Designing a minibinder for a Bacillus response regulator

A tyrosine sits among glutamates on a largely helical face of the target, a LytR/AlgR family response regulator transcription factor from Bacillus. The binder is a helical protein of 65 residues. All structures and binding outcomes here are computer predictions, not measurements.

Target sequence: MNKLKVMILESDISDLYRLVNLVNSISELELVFATTRAEELLKEINTNKFDIAILDLSISNTYGFEVAEFLTINYPNVKIIFISSYIEFGIRAYKYYPEDYLVKPINVFRLNQTVKRIMSHAFNFYKSKKIVIKNKGLSKFIDIEDINYIEKKKDNTKIHLVNEEIIGAPGA

Starting binder: MKSPEEKERIERTAKFFQRLINRLLEEGDRESVLVLLEIALEFIKKNNVSEEYKKELLKILKKVS

Predicted complex (target, then binder):
């Protein structure tokens, strides 16, 4: 049985242990590295193969975005899961094409739903039909299934997501 | 011989290390800077990145060591 290999970045040591326990409780996953420091994760990324990065975002520590940027440049097949207590990072997170954005507190049911989606590649392929929005060299990647409705305004388009986020697309 | 796509990836990665190292320097996190310098210098050697990036990283290494 092939398990999905997971690396975790979480700056809070108590939350790191909680995430480690959650990952270890899911039979489809194999934890291969967990750290509180982004630079240690970046070093490990270059030396080991893995399938999933779970990346924490907090107001005091947003280095999860730095790791995500490195992964999108160099390891585009790695699935990114952001974890945060803060909803407001969601718009910034989209540009890294994350598999999910999970709001703390996280239980095994929430993480397992994301893992099952990753494992169901053929089903996720259909669900991952995506719209690319370009704005002066920046591309945003929006899953069709995340779209609630689309609203046209004056000189742009607003995309309303099922999580109530709104994405603007100039000139679209 | 490197493709245009590989050249772009290399350039984006070099700029990424430069920006992240400078951010950590501004925060005073010397240990993280030293770890990232090791990674970045290895990347530069493997990918034959421009001497400009190498010179800047070595200047930072002298400053923090």
């Amino acid at each position: 049985m092939n398990k999905l290999k997971v690396m975790i970045l979480e700056s809070d040591i108590s939350d790191l242990y909680r995430l480690v326990n959650l990952v270890n409780s899911i039979s489809e996953l194999e934890l291969v590295f967990a750290t509180t420091r982004a630079e240690e994760l970046l070093k490990e990324i270059n030396t080991n193969k893995f399938d999933i990065a779970i990346l924490d975002l907090s107001i005091s520590n947003t280095y999860g975005f730095e790791v995500a940027e490195f992964l999108t440049i160099n390891y585009p097949n790695v699935k990114i899961i952001f974890i945060s207590s803060y909803i407001e990072f969601g718009i910034r997170a989209y540009k890294y094409y994350p598999e999910d954005y999970l709001v703390k507190p996280i239980n095994v049911f929430r993480l397992n739903q994301t893992v099952k989606r990753i494992m169901s590649h053929a089903f996720n392929f259909y669900k991952s039909k995506k719209i690319v929005i370009k704005n002066k060299g920046l591309s945003k990647f929006i899953d069709i299934e995340d779209i609630n409705y689309i609203e046209k305004k004056k000189d742009n388009t607003k995309i309303h997501l099922v999580n109530e986020e709104i994405i603007g697309a100039p000139g679209a | 011989m490197k493709s245009p796509e590989e050249k772009e990836r290399i350039e984006r990665t070099a700029k990424f290390f430069q920006r992240l190292i400078n951010r950590l320097l501004e925060e005073g996190d010397r240990e993280s800077v030293l770890v990232l310098l090791e990674i970045a210098l290895e990347f530069i050697k493997k990918n034959n990145v421009s001497e400009e990036y190498k010179k800047e990283l070595l200047k930072i290494l002298k400053k923090v060591s």

Each design is built on the baseline, the best binder so far, and compared with it. Edits are always to the binder, and target residues are marked as such.

Q: S32 hydrogen-bonds to target R37 and E39, and E38 forms a salt bridge with target K43. What verdict would you give S32Y/E38F?

A: Very unfavourable; predicted binding falls sharply, and no reliable complex emerges. Two aromatic rings may be too bulky and greasy for this charged patch.

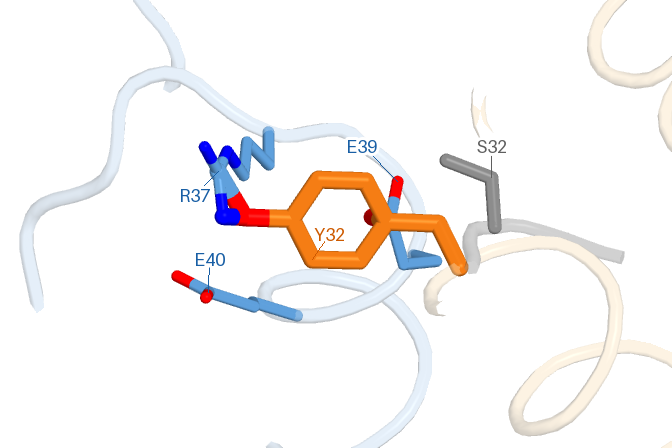
S32Y beside target R37, E39 and E40, with the old side chain gray, the new one orange and target residues blue. In every panel, a dashed line is a polar contact in that particular model; the description keeps to bonds found in a majority of the models.

Q: L24 rests against target Y63, and I39 against target L42 and K43. Should L24R/I39V be avoided?

A: No, it boosts predicted binding and becomes the baseline. R24 still lies against target Y63 and adds a salt bridge to target E66, while V39 keeps only the contact with target K43. A positive charge plausibly suits this acidic area, though either edit could contribute.

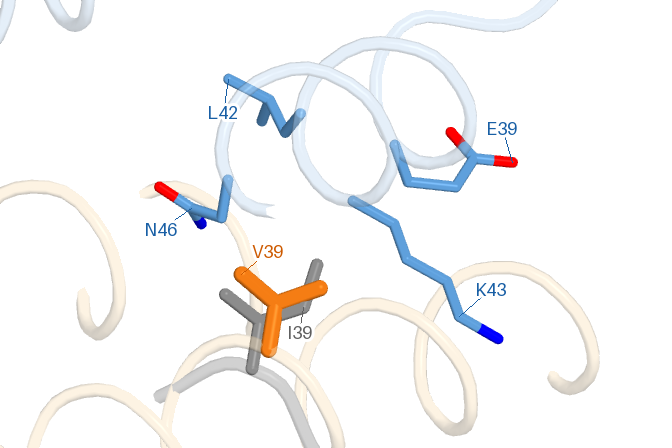
I39V with target E39, L42, K43 and N46.

Q: T13 touches target F70 and hydrogen-bonds to target N74; R23 bonds to target T62 and E66. Does the binder attach better after T13S/R23M?

A: No, it is predicted to attach far less well. S13 keeps the hydrogen bond but leaves target F70, and M23 trades its polar bonds for contact with target Y63. Binder R24 also loses its bridge to target E66. New contacts form elsewhere, so the cause is uncertain.

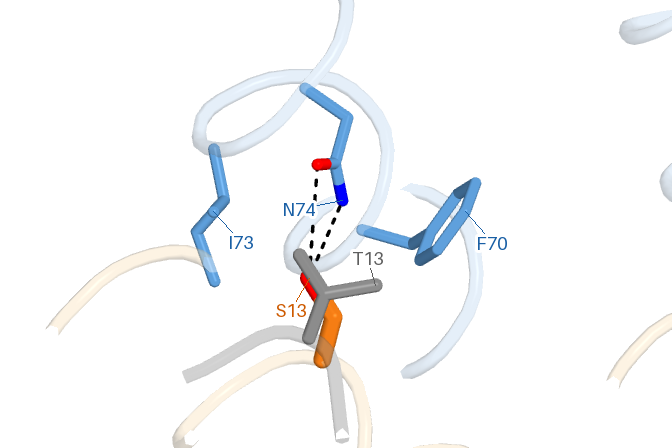
T13S with target F70, I73 and N74.

Q: L20 lies against target E66, and E38 pairs with target K43. Would L20F/E38N make the binder better?

A: Probably not; it looks far worse. F20 additionally reaches target L42 and Y63, but N38 has no lasting partner and binder R24 parts from target E66. The extra packing may not repay two lost salt bridges.

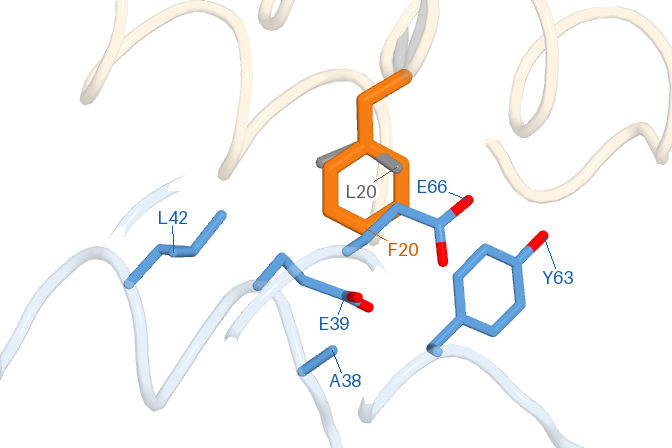
L20F with target A38, E39, L42, Y63 and E66.

Q: R12 leans on target I73, and V35 on target E39. How would you judge R12K/V35I?

A: Neutral; predicted binding is flat, so the baseline stays. Both conservative replacements keep their partners, which probably explains the tolerance. A new salt bridge from binder E31 to target R37 brings no evident gain.

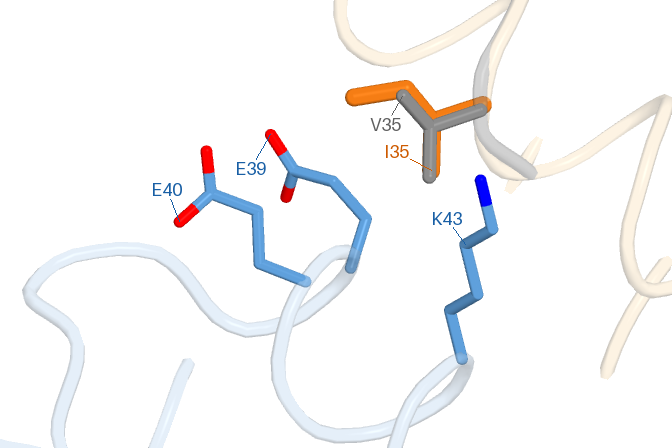
V35I with target E39, E40 and K43.

Q: R19 forms a salt bridge with target E69, while E31 only grazes target R37. Should R19T/E31D be avoided?

A: Not necessarily; it is predicted to be neutral and is not carried forward. Neither shorter side chain holds a target contact, suggesting that the R19 bridge is dispensable.

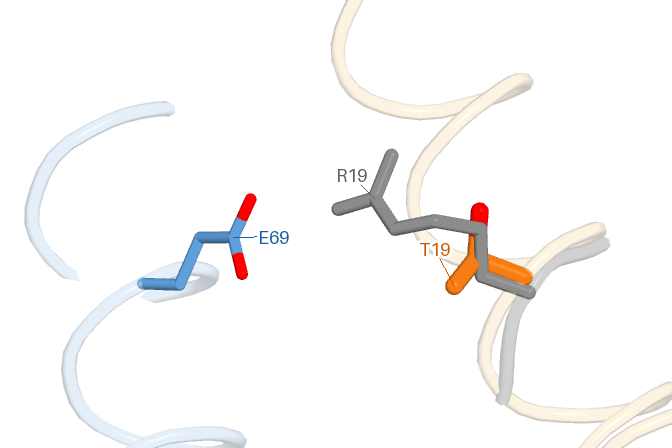
R19T with target E69.

Q: R19 pairs with target E69, and L36 sits against target E39. Could you say whether R19Y/L36N improves attachment?

A: It does not; predicted binding is much weaker, with no trustworthy placement on the target. Since position 19 tolerates threonine, losing the nonpolar leucine is a reasonable suspect, although the bulky tyrosine could also interfere.

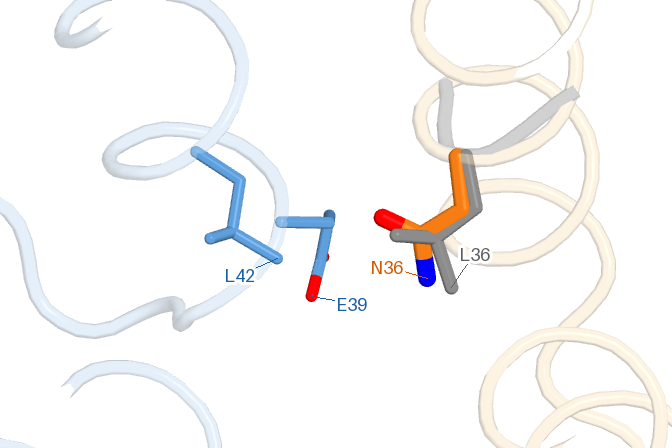
L36N, overlaid on the earlier design's pose, with target E39 and L42.

Q: R24 contacts target Y63 and E66, while L61, on the third helix, has no regular target partner. Would R24K/L61A make the binder better?

A: Probably not; it looks worse. K24 stays against target Y63 but bridges to target E39 instead of E66. Arginine's broader charged tip may fit better here, or A61 may loosen the binder's own fold.

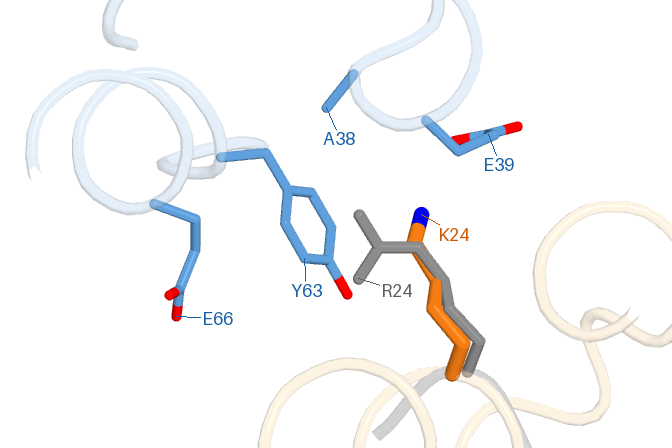
R24K with target A38, E39, Y63 and E66.

Q: R19 bridges to target E69, and V39 rests on target K43. What is the verdict on R19H/V39Q?

A: Strongly unfavourable; predicted binding drops steeply, and the model finds no convincing arrangement. A longer, polar glutamine may fit poorly against the target lysine's hydrocarbon stem, but histidine's share is unknown.

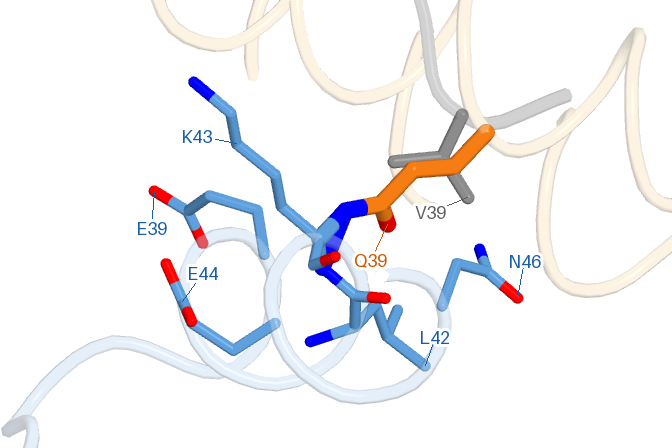
V39Q with target E39, L42, K43, E44 and N46.

Q: R24 engages target Y63 and E66, and V35 touches target E39. Should R24I/V35K be avoided?

A: Yes, predicted binding drops a long way, leaving no dependable complex to inspect. Isoleucine cannot form a salt bridge, and lysine at 35 may be crowded or repelled by target K43.

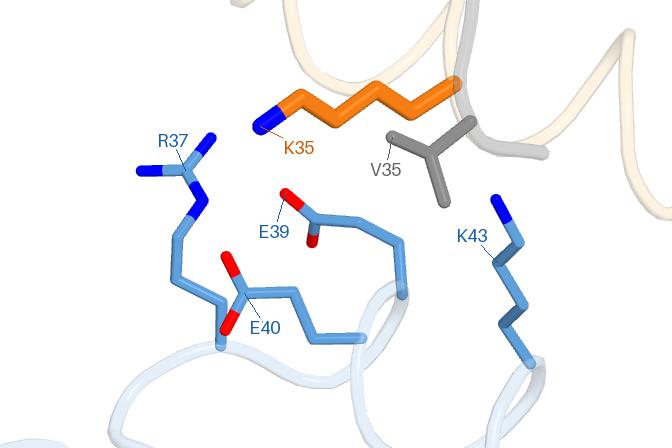
V35K with target R37, E39, E40 and K43.

Q: F16 nestles among target L42, E66, E69 and F70, and E31 brushes target R37. Does the binder attach better after F16Y/E31K?

A: No, its predicted attachment is much poorer. Y16 hydrogen-bonds to the backbone of target E66 but loses target L42, and K31 finds no partner. The hydroxyl may displace the ring, and the reversed charge may be unwelcome near target R37.

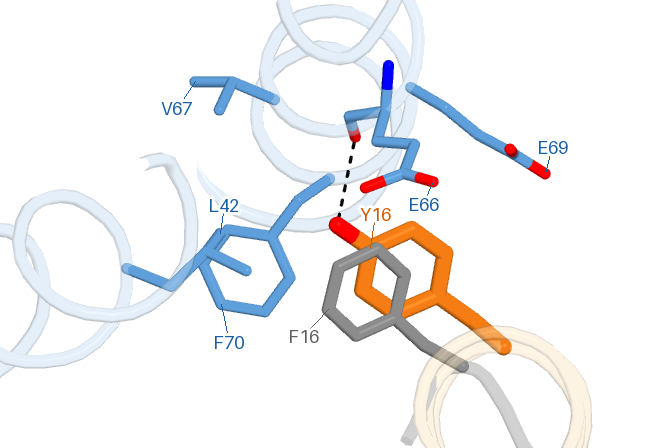
F16Y with target L42, E66, V67, E69 and F70.

Q: Both R23 and R24 bridge to target E66, and they contact target T62 and Y63 respectively. Would R23I/R24Y make the binder better?

A: Probably not; it looks much worse. Both new residues lie against target Y63, and Y24 hydrogen-bonds to target E39. Binder R19 now reaches target E66, but apparently cannot make up for the two arginines.

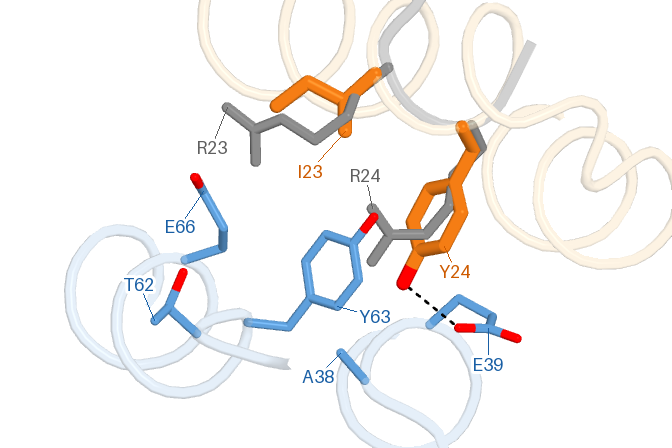
R24Y and R23I with target A38, E39, T62, Y63 and E66.

Q: F17 lies against target F70, and E38 pairs with target K43. What verdict would you give F17Y/E38I?

A: Unfavourable; predicted binding goes down. Y17 keeps the ring contact and adds a hydrogen bond to target N46, while I38 has no stable partner. The lost salt bridge is a plausible cause, as all three designs that remove E38 fare worse.

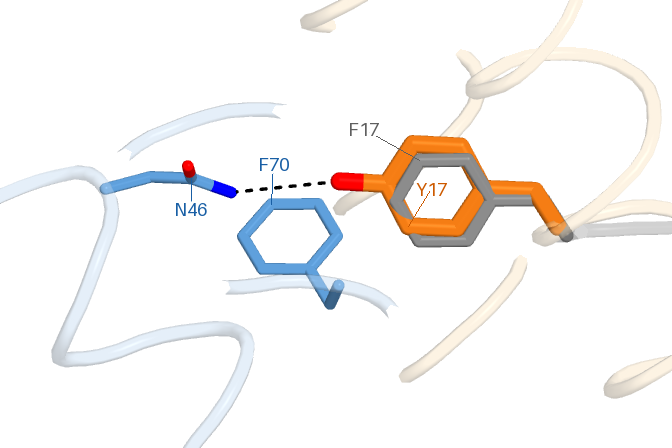
F17Y with target N46 and F70.

Q: V35 touches target E39, while V49 sits in a loop with no consistent target contact. Should V35T/V49A be avoided?

A: No, it raises predicted binding and becomes the baseline. T35 still rests on target E39, and A49 remains unengaged, so the contacts do not explain the gain. Threonine, valine-sized but polar, may suit the charged surroundings.

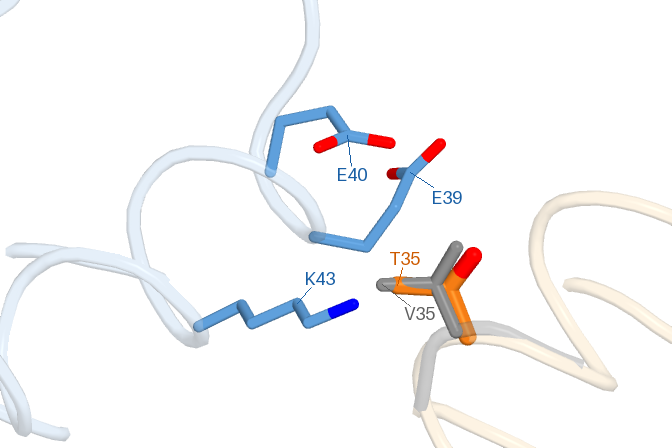
V35T with target E39, E40 and K43.

Q: F16 contacts target L42, E66, E69 and F70, and V39 contacts target K43. Is attachment better after F16M/V39I?

A: No, it is predicted to be far weaker. M16 keeps only target E69 and F70, while I39 regains target L42. Binder R24 loses its bridge to target E66, so the pair may shift how the first helix sits.

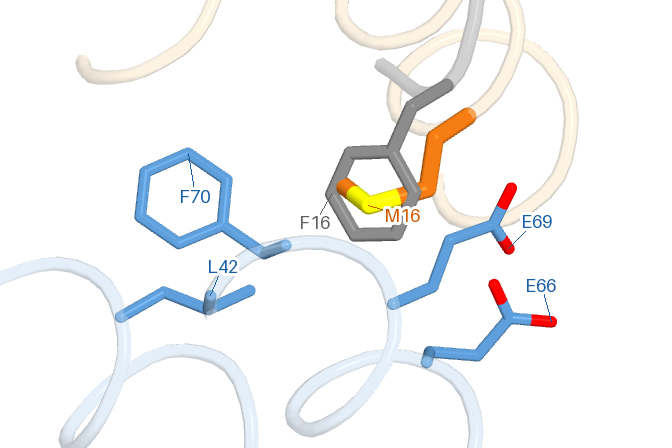
F16M with target L42, E66, E69 and F70.

Q: F16 fills that same patch, and R23 bonds to target T62 and E66. Would F16V/R23M make the binder better?

A: Probably not; it looks unchanged, and the baseline stays. V16 touches only target E66 and E69, M23 lies on target Y63, and binder R24 lets go of target E66. Binder R19 switches to target E66 and binder R12 picks up target E69, perhaps compensating. Yet similar bridges appear with T13S/R23M, so contacts alone do not explain the difference.

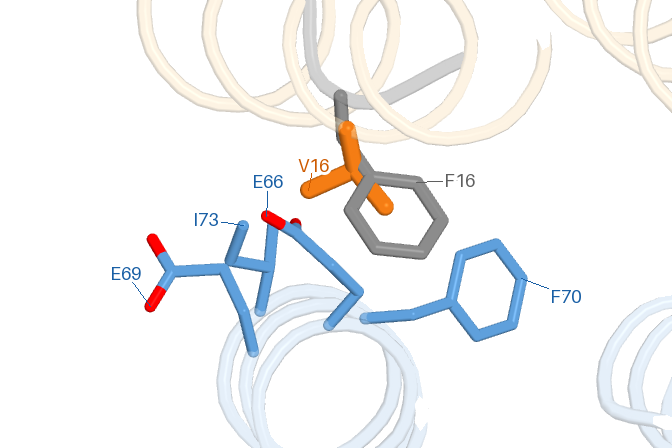
F16V, with the old binder overlaid on the new pose, beside target E66, E69, F70 and I73.

Q: L20 rests on target E66, while R24 now bridges both target E39 and E66 and lies against target Y63. How would you judge L20R/R24Y?

A: Very unfavourable; predicted binding falls heavily, and no credible complex forms. Tyrosine cannot supply those bridges, and arginine at 20 may be too large to substitute from its position.

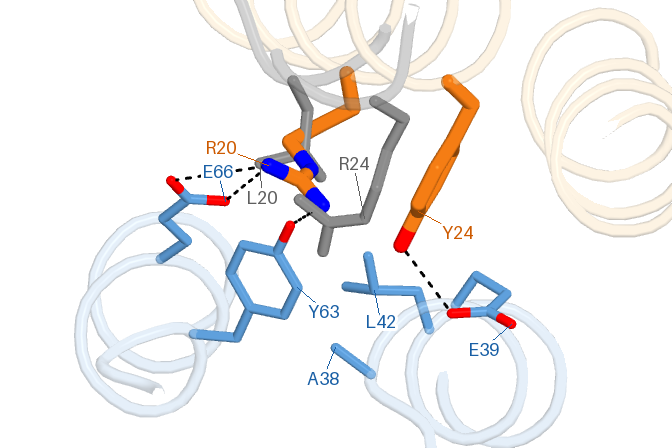
R24Y and L20R with target A38, E39, L42, Y63 and E66.

The best design overall carries L24R/V35T/I39V/V49A. It is predicted to bind far better than the starting binder, with a confidently modelled interface.

Final binder: MKSPEEKERIERTAKFFQRLINRRLEEGDRESVLTLLEVALEFIKKNNASEEYKKELLKILKKVS

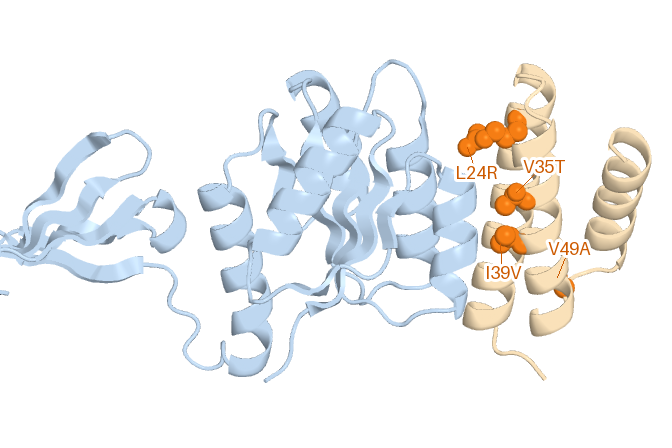
The final complex, target pale blue and binder pale orange, with side chains that differ from the start as orange spheres.

Q: What does this target want from a binder?

A: The predictions favour a first helix that combines packing with positive charge. Binder F16 and F17 cover target F70, L20 rests on target E66, and R9 and T13 hydrogen-bond to target N74. Arginine at 24 meets target E39, Y63 and E66, backed by R23. On the second helix, they favour a small polar S32, compact T35 and V39, nonpolar L36, and acidic E38 opposite target K43.

Positions 12 and 19 allow some change, and even F16 and R23 can be replaced together without predicted loss. The predictions discourage replacing R24 or E38, putting aromatic rings at 20 or 32, and placing long polar side chains at 35 or 39. Because every design pairs two edits, these single-position preferences remain inferences.